# A nanobody against shikimate kinase

The target is shikimate kinase from Marinimicrobia bacterium.

Target sequence: MQKNNEHIFLIGMMGSGKTSVGKFLSKQLNIPIIDSDSYIIEKLKMTTEKIFKNYGEKKFRILEKECLEKNLNGKQCIFSMGGGSILNEKNRSIFKNSKNTFLFQCSALTSKSRIKNDDKSMRPLIEKNNLEQDLQTIWLKRKKMYKECATHTIITDNKTIENISMEILSILNES

Starting nanobody, numbered sequentially like the target: QVQLVESGGGLVQPGRSLRLSCAASGYTLSSDSTAWYRQAPGKQRELVASILPDGAAYYADSVKGRFTISRDNGKNTVYLQMNSLKPEDTAVYYCNVLAKRYWGQGTQVTVSS

Folding the sequences together gives this model.
């Protein structure tokens, strides 16, 4: 009946590949990408580390929710949501009720490798000495919420941005 | 009314080549990404190749180096050149406009010795 033109939500731990894949999908589908971390960074003109230090985690989560709500009723977008976005119950309800919520799942080792290669400043919830252990601890605390929200799970270990994107495109064209 | 019509399928021996065509009417193919999907019996459709409006092309690992996607804007047609065909390439091949979800009827490719 109605075409499935719902928003596409990419959720998962930091370092799981969400934003890079989201950019690739944005080009393929000709729809905009909204990255919640970038939205907040541009709004406050400071890094996520400084935002947590200056305003606290509560403020950051409020802005994550604002990013989503501000764009939810607009034209179709790809949302690359920060790893902690699922901590808010309203956000979880939005993700759960979408047919196009993709959980990017990978090992803590894969996440560590991707973060060290691309990120010169650590995420505020991660200690530099314990990156892999901290990622695993965060995953264990959050995994139930991620899995409950996701319509689809994409394993990103040992896959390129192109591989992951083409897998998602195959799933999106299943009616 | 948008129509996508695939052609060029057939029965060929392993190692041979085929060229598939997807001719469009009612829609300008260069406006969005066009993709070739394939579906073997009992399997889900899989993305094989895509071509963006700017001409950038992407391929599934199983066909890289053997298949080439291209577009002729003057003929409003997208092609899939399939070289070094294998029995595993046997499938119905579908043309698709990714952003709009327009589909063709499919063309059968059978690779058999």
């Amino acid at each position: 009946m109605q075409k499935n033109n719902e928003h596409i939500f990419l959720i998962g731990m930091m370092g799981s590949g969400k934003t890079s894949v989201g950019k690739f999908l944005s080009k393929q589908l000709n729809i905009p990408i909204i990255d919640s971390d970038s939205y907040i960074i541009e709004k406050l003109k400071m890094t996520t580390e400084k935002i947590f230090k200056n305003y606290g985690e509560k403020k950051f989560r409020i802005l994550e929710k604002e990013c989503l709500e501000k764009n939810l009723n607009g034209k179709q977008c790809i949302f690359s949501m920060g790893g902690g976005s699922i901590l808010n119950e309203k956000n979880r309800s939005i993700f759960k009720n979408s047919k196009n919520t993709f959980l990017f799942q990978c090992s803590a080792l894969t996440s560590k490798s991707r973060i060290k290669n691309d990120d010169k400043s650590m995420r505020p919830l991660i200690e530099k000495n314990n990156l892999e252990q901290d990622l695993q601890t965060i995953w264990l605390k959050r995994k139930k919420m991620y899995k409950e929200c996701a319509t689809h799970t994409i394993i990103t270990d040992n896959k390129t941005i192109e591989n992951i994107s083409m897998e998602i495109l195959s799933i999106l064209n299943e009616s | 009314q948008v129509q996508l019509v695939e052609s060029g399928g057939g029965l060929v021996q392993p190692g041979r080549s085929l060229r598939l065509s997807c001719a469009a009417s009612g829609y300008t193919l260069s406006s969005d990404s066009t993709a070739w999907y394939r579906q073997a019996p009992g399997k889900q459709r899989e993305l094989v190749a895509s071509i963006l409006p700017d001409g950038a092309a992407y391929y599934a690992d199983s066909v890289k180096g053997r298949f080439t996607i291209s577009r002729d804007n003057g003929k409003n047609t997208v092609y899939l050149q399939m070289n070094s065909l294998k029995p595993e390439d046997t499938a119905v091949y579908y043309c698709n406009v990714l952003a709009k979800r327009y589909w063709g009827q499919g063309t059968q490719v059978t690779v058999s010795s």

All structures and binding effects described here are computational predictions, with no experimental measurement behind them.

## The CDR loops and target F24 and Q28

The first candidate carries Y58D in the binder's CDR2, where the tyrosine packs against target F24 and E162. Predicted affinity is much lower than for the starting design. No reliable binding pose emerges. Aspartate probably cannot cover the surface that the ring does, and it would bring a negative charge close to that of E162.

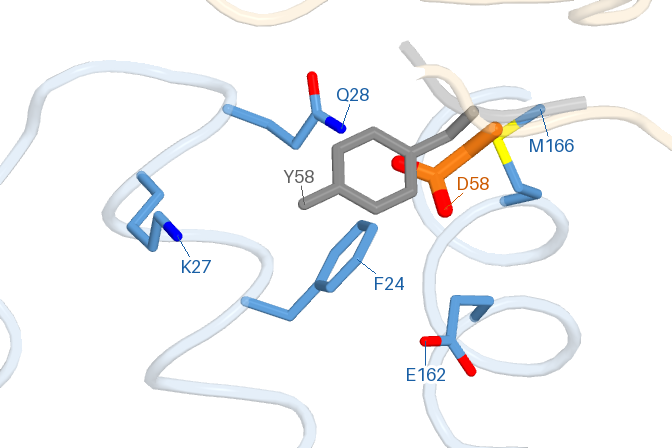
The Y58D site with target F24, K27, Q28, E162 and M166, showing the old side chain in gray, the new one in orange and target residues in blue. Dashes in these pictures mark polar contacts in a single prediction; the text follows the consensus of the predictions, so the two can differ.

T28I changes a CDR1 threonine of the binder that has no lasting contact with the target. Predicted binding is essentially unchanged, and the starting design remains the best so far. Isoleucine finds no partner either, so its extra hydrophobic surface presumably goes unused.

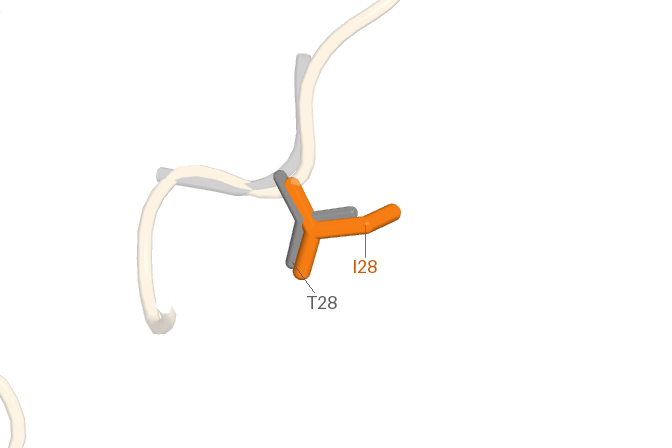
The T28I site, with no target residue near enough to draw.

In CDR3, L98I replaces a leucine that rests on target Q28. Predicted affinity is about the same, and the mutation is not kept. Isoleucine packs against target Q28, L29 and L169, and binder S33 gains a hydrogen bond to Q28. The site appears to accept either isomer, and the added contacts bring no clear benefit.

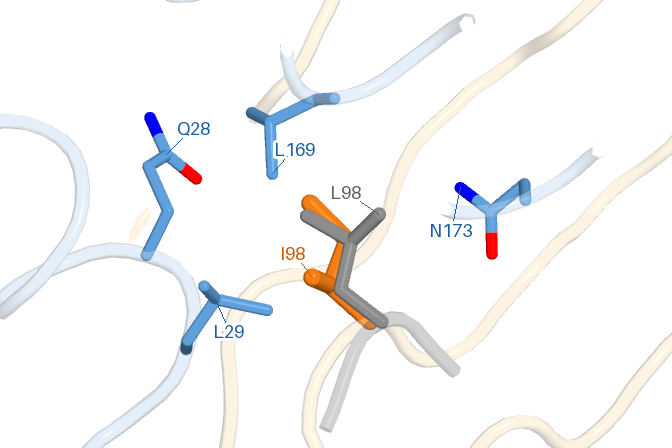
The L98I site with target Q28, L29, L169 and N173.

L52G removes a CDR2 side chain that also lies against target Q28. This mutation is expected to reduce affinity. Glycine makes no steady contact and the pose shifts, so that binder Y58 now meets Q28 while binder L98 loses it. The leucine probably helps seat the nanobody, and glycine may also loosen the loop.

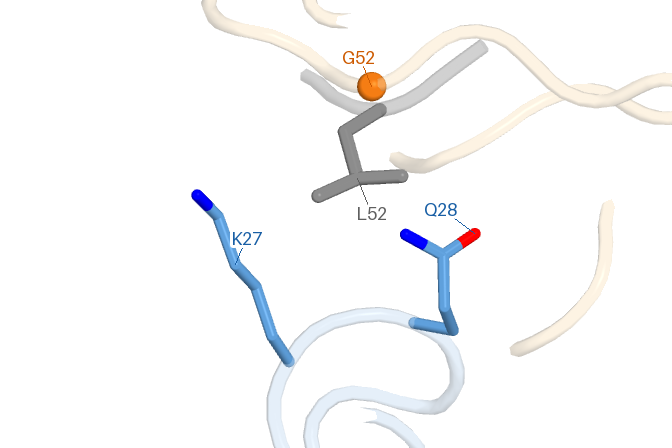
The L52G site with target K27 and Q28.

Back in CDR1, S31L replaces a serine with no persistent target contact. The candidate is expected to bind about as well as the starting design, which stays in place. Leucine likewise fails to engage the target, suggesting that this position lies outside the interface.

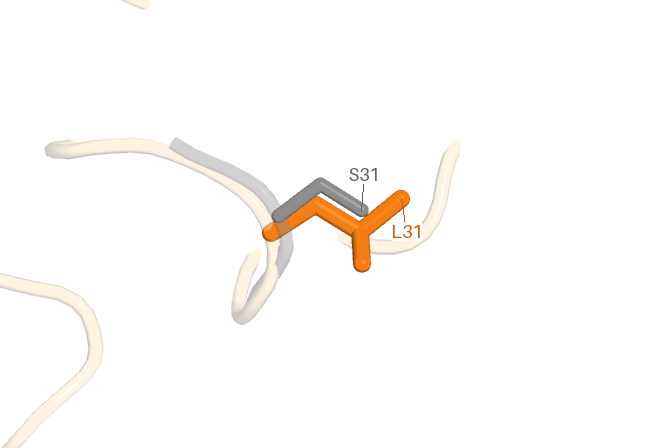
The S31L site, with no target residue within drawing range.

L52N puts a polar side chain of similar size in place of the leucine on target Q28. Predicted binding is reduced. Asparagine forms a hydrogen bond to Q28, but binder S33 stops packing against that residue. A hydrogen bond must compete with water, and this one apparently does not repay the lost nonpolar packing.

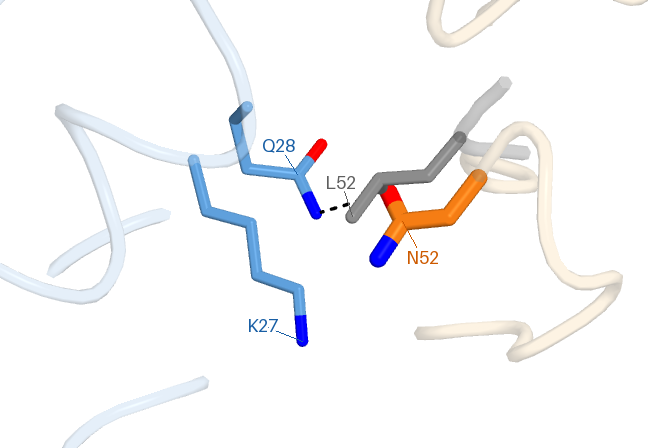
The L52N site with target K27 and Q28.

## CDR3 and target L29 and N173

A99L enlarges the binder alanine that sits against target L29. The candidate is expected to be a weaker binder than the starting design. Leucine reaches target L29 and I31, binder N96 gains a hydrogen bond to target N173, and binder L98 moves onto L29. However, binder S33 and L98 both lose their packing on target Q28, so the bulk seems to be accommodated at the neighbors' expense.

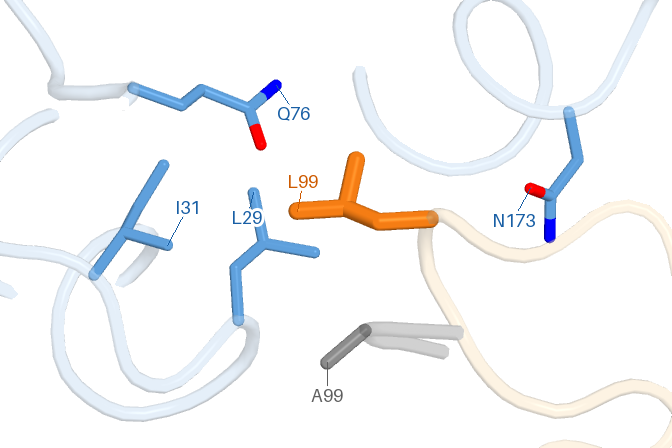
The A99L site with target L29, I31, Q76 and N173.

L98F substitutes an aromatic ring for the binder leucine on target Q28. Predicted affinity is far lower. Phenylalanine packs against target Q28, L29 and L169, just as isoleucine does, so the contacts do not explain the difference. The larger, rigid ring may fit poorly in a space suited to an aliphatic side chain.

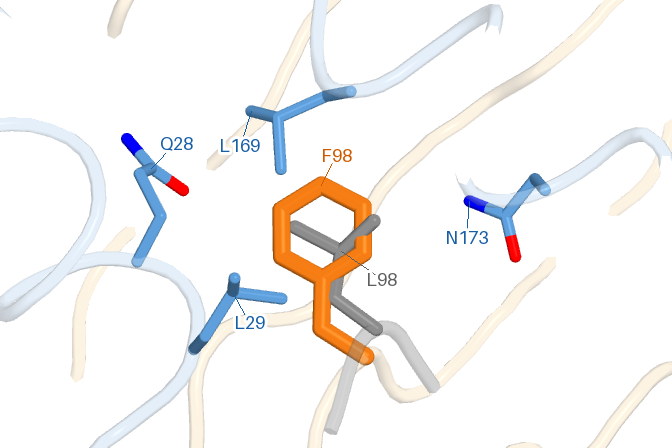
The L98F site with target Q28, L29, L169 and N173.

L98P exchanges the same leucine, with its Q28 contact, for proline. This is expected to reduce affinity sharply. Proline only grazes target Q28, L29 and N173, although binder D32 gains a hydrogen bond to target N30. Its ring probably fills too little of the site and may distort the CDR3 backbone.

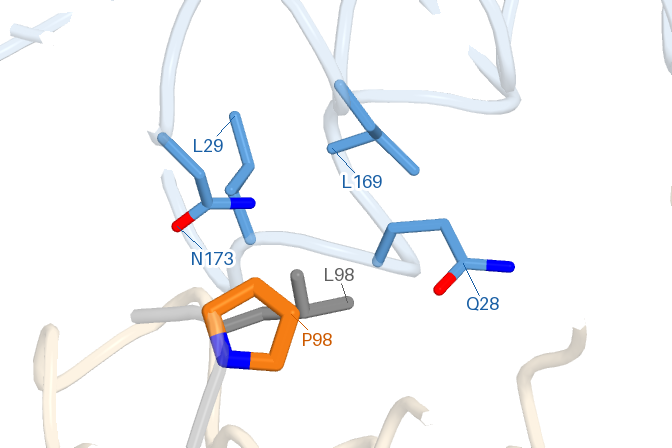
The L98P site with target Q28, L29, L169 and N173.

At the base of CDR3, N96L replaces an asparagine that only brushes target N173. Predicted affinity is higher, and this candidate becomes the best design so far. Leucine packs against N173. Elsewhere, binder R45 hydrogen bonds to the N173 backbone and packs on target E174, while binder D32 hydrogen bonds to target N30. Leucine probably offers a closer fit without a polar amide to bury, letting the framework settle against the target's C-terminal end.

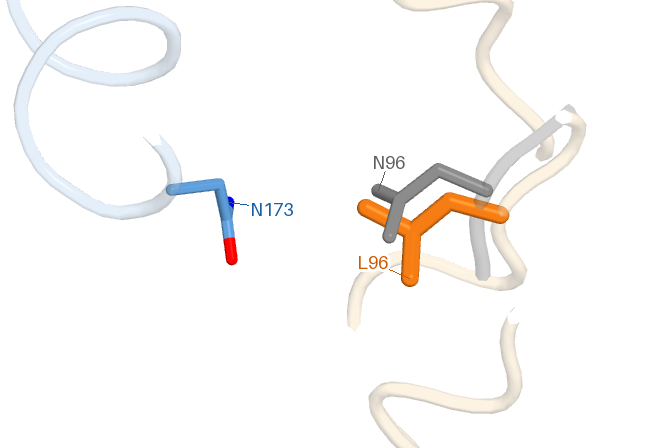
The N96L site with target N173.

## The loops flanking target Q28 and L29

With N96L carried forward, L52F replaces the binder leucine that packs on target Q28. Predicted binding is greatly reduced relative to the best design so far. The ring contacts target F24 as well as Q28, but the hydrogen bond from binder D32 to target N30 disappears. Together with the glycine and asparagine results, this suggests a preference for a nonpolar side chain of moderate size.

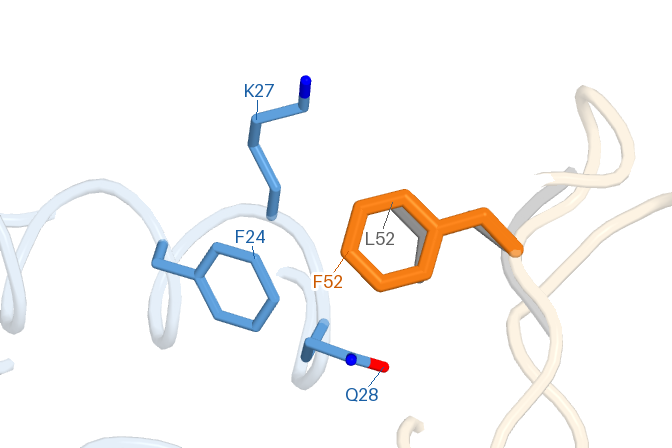
The L52F site with target F24, K27 and Q28.

K100L alters a CDR3 lysine that makes no steady contact with the target. The candidate is expected to be a much weaker binder. Leucine makes none either, and binder R45 loses its hydrogen bond to the backbone of target N173. Direct contacts do not account for so large an effect, which may involve loop shape or the lost charge.

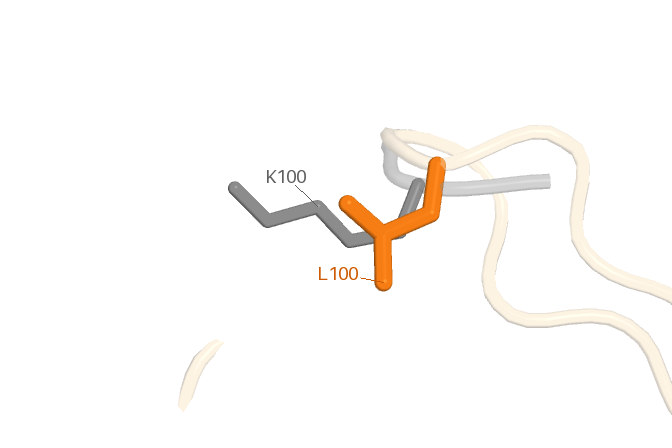
The K100L site, with no target residue close enough to show.

A99Y replaces the binder alanine, which in the best design so far lies only lightly against target L29 and N30. Predicted affinity is much lower. Tyrosine packs on L29, binder L52 reaches target K27, and binder R101 hydrogen bonds to the backbone of target L172. Meanwhile, binder D32 and R45 lose their hydrogen bonds to target N30 and N173, and binder S33 no longer packs on target Q28. As with leucine, a large side chain here seems to disturb the surrounding fit.

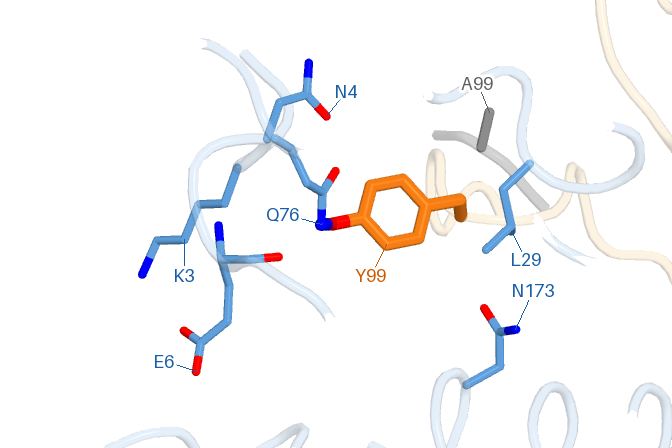
The A99Y site, with the old binder laid onto the new pose, beside target K3, N4, E6, L29, Q76 and N173.

## CDR2 and the helix bearing target M166

Y58K replaces the binder tyrosine that now packs against target F24, E162 and M166. The mutation is expected to reduce affinity and is not kept. Lysine touches the same residues, with no salt bridge to E162 appearing. Its long chain may stand in for the ring better than aspartate does, but a broad, rigid aromatic face probably suits this surface better than either.

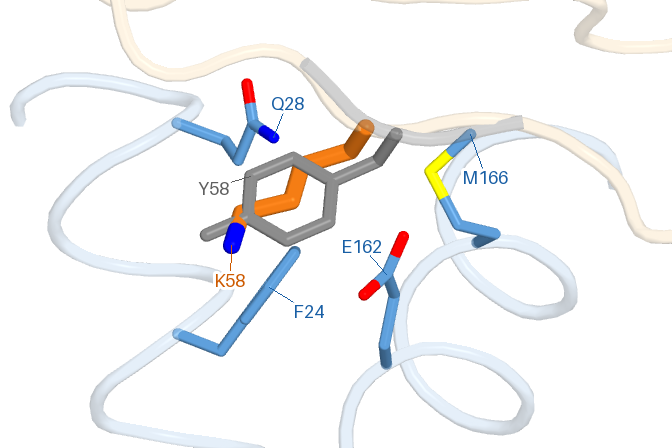
The Y58K site with target F24, Q28, E162 and M166.

S50F replaces a binder serine that hydrogen bonds to target Q28. Predicted binding is improved, and the candidate, which retains N96L, becomes the best design so far. Phenylalanine packs against target F24, M166 and L169, a hydrophobic patch that serine is probably too small and polar to cover.

The neighbors adjust as well. Binder L98 gains packing on target L169, binder A99 forms a backbone-to-backbone hydrogen bond with target Q28, and binder R101 hydrogen bonds to the backbone of target L29. These gains and the covered patch appear to outweigh the loss of binder S33 and L52 packing on Q28, and of the bond from binder D32 to target N30.

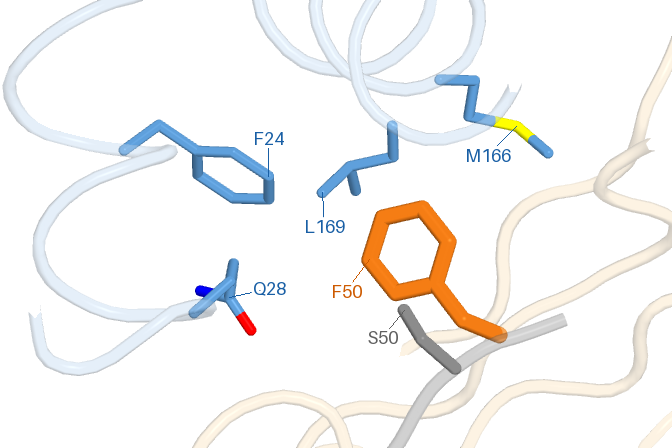
The S50F site with target F24, Q28, M166 and L169.

Y59W changes a binder tyrosine that makes only glancing contact with target M166. Predicted affinity is essentially unchanged, and tyrosine is retained. Tryptophan has the same marginal contact, so its larger ring probably adds little to the interface.

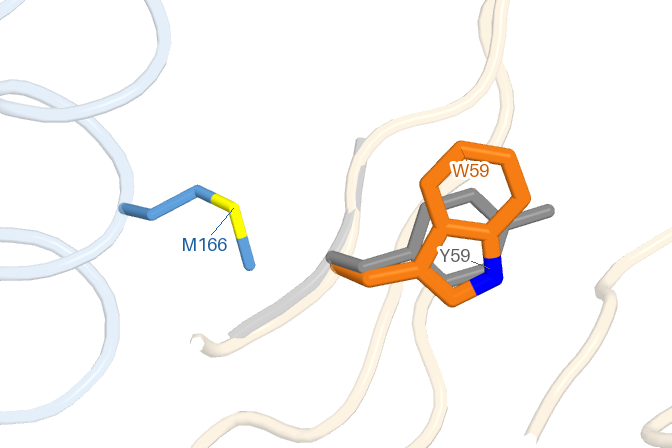
The Y59W site with target M166.

## What the target favors

The best design overall carries S50F+N96L. Its predicted affinity is much higher than that of the starting nanobody, and its interface is modelled with confidence.

Final sequence: QVQLVESGGGLVQPGRSLRLSCAASGYTLSSDSTAWYRQAPGKQRELVAFILPDGAAYYADSVKGRFTISRDNGKNTVYLQMNSLKPEDTAVYYCLVLAKRYWGQGTQVTVSS

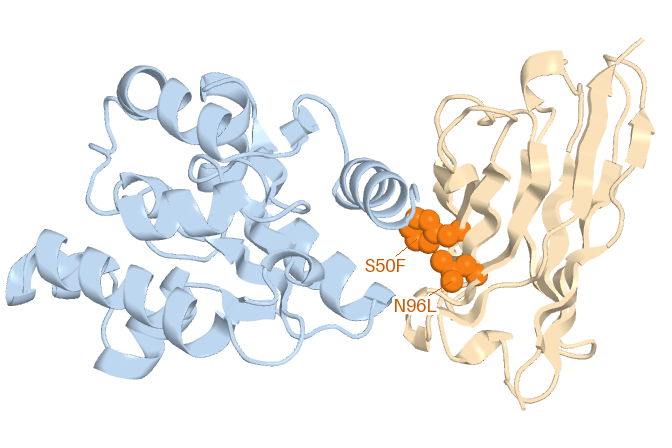
The whole final complex, with the target in pale blue, the binder in pale orange and side chains that differ from the start as orange spheres.

The predictions favor a binder that covers the hydrophobic patch formed by target F24, M166 and L169. An aromatic ring at binder position 50 does this, with binder L47 also packing on M166 and L169. At the target's C-terminal end, they favor leucine over asparagine at binder position 96, near N173. The framework carries much of this region: binder Y37 and R45 supply hydrogen bonds, W103 packs on N173, and Q44 and R45 pack on target E174.

Around target Q28 and L29, the predictions favor a close fit over added bulk, with hydrogen bonds from binder S33, A99 and R101. Binder position 98 suits leucine or isoleucine, position 99 a small residue such as alanine, and position 58 tyrosine against target E162. Leucine is preferred at binder position 52, although its alternatives are tested only before S50F removes its packing on Q28.

The predictions argue against aspartate or lysine at binder position 58, phenylalanine at 52 or 98, glycine or asparagine at 52, proline at 98 and large side chains at 99. They also favor keeping binder K100, despite its lack of steady target contact. The more hydrophobic residues tried at binder positions 28, 31 and 59 offer no predicted gain.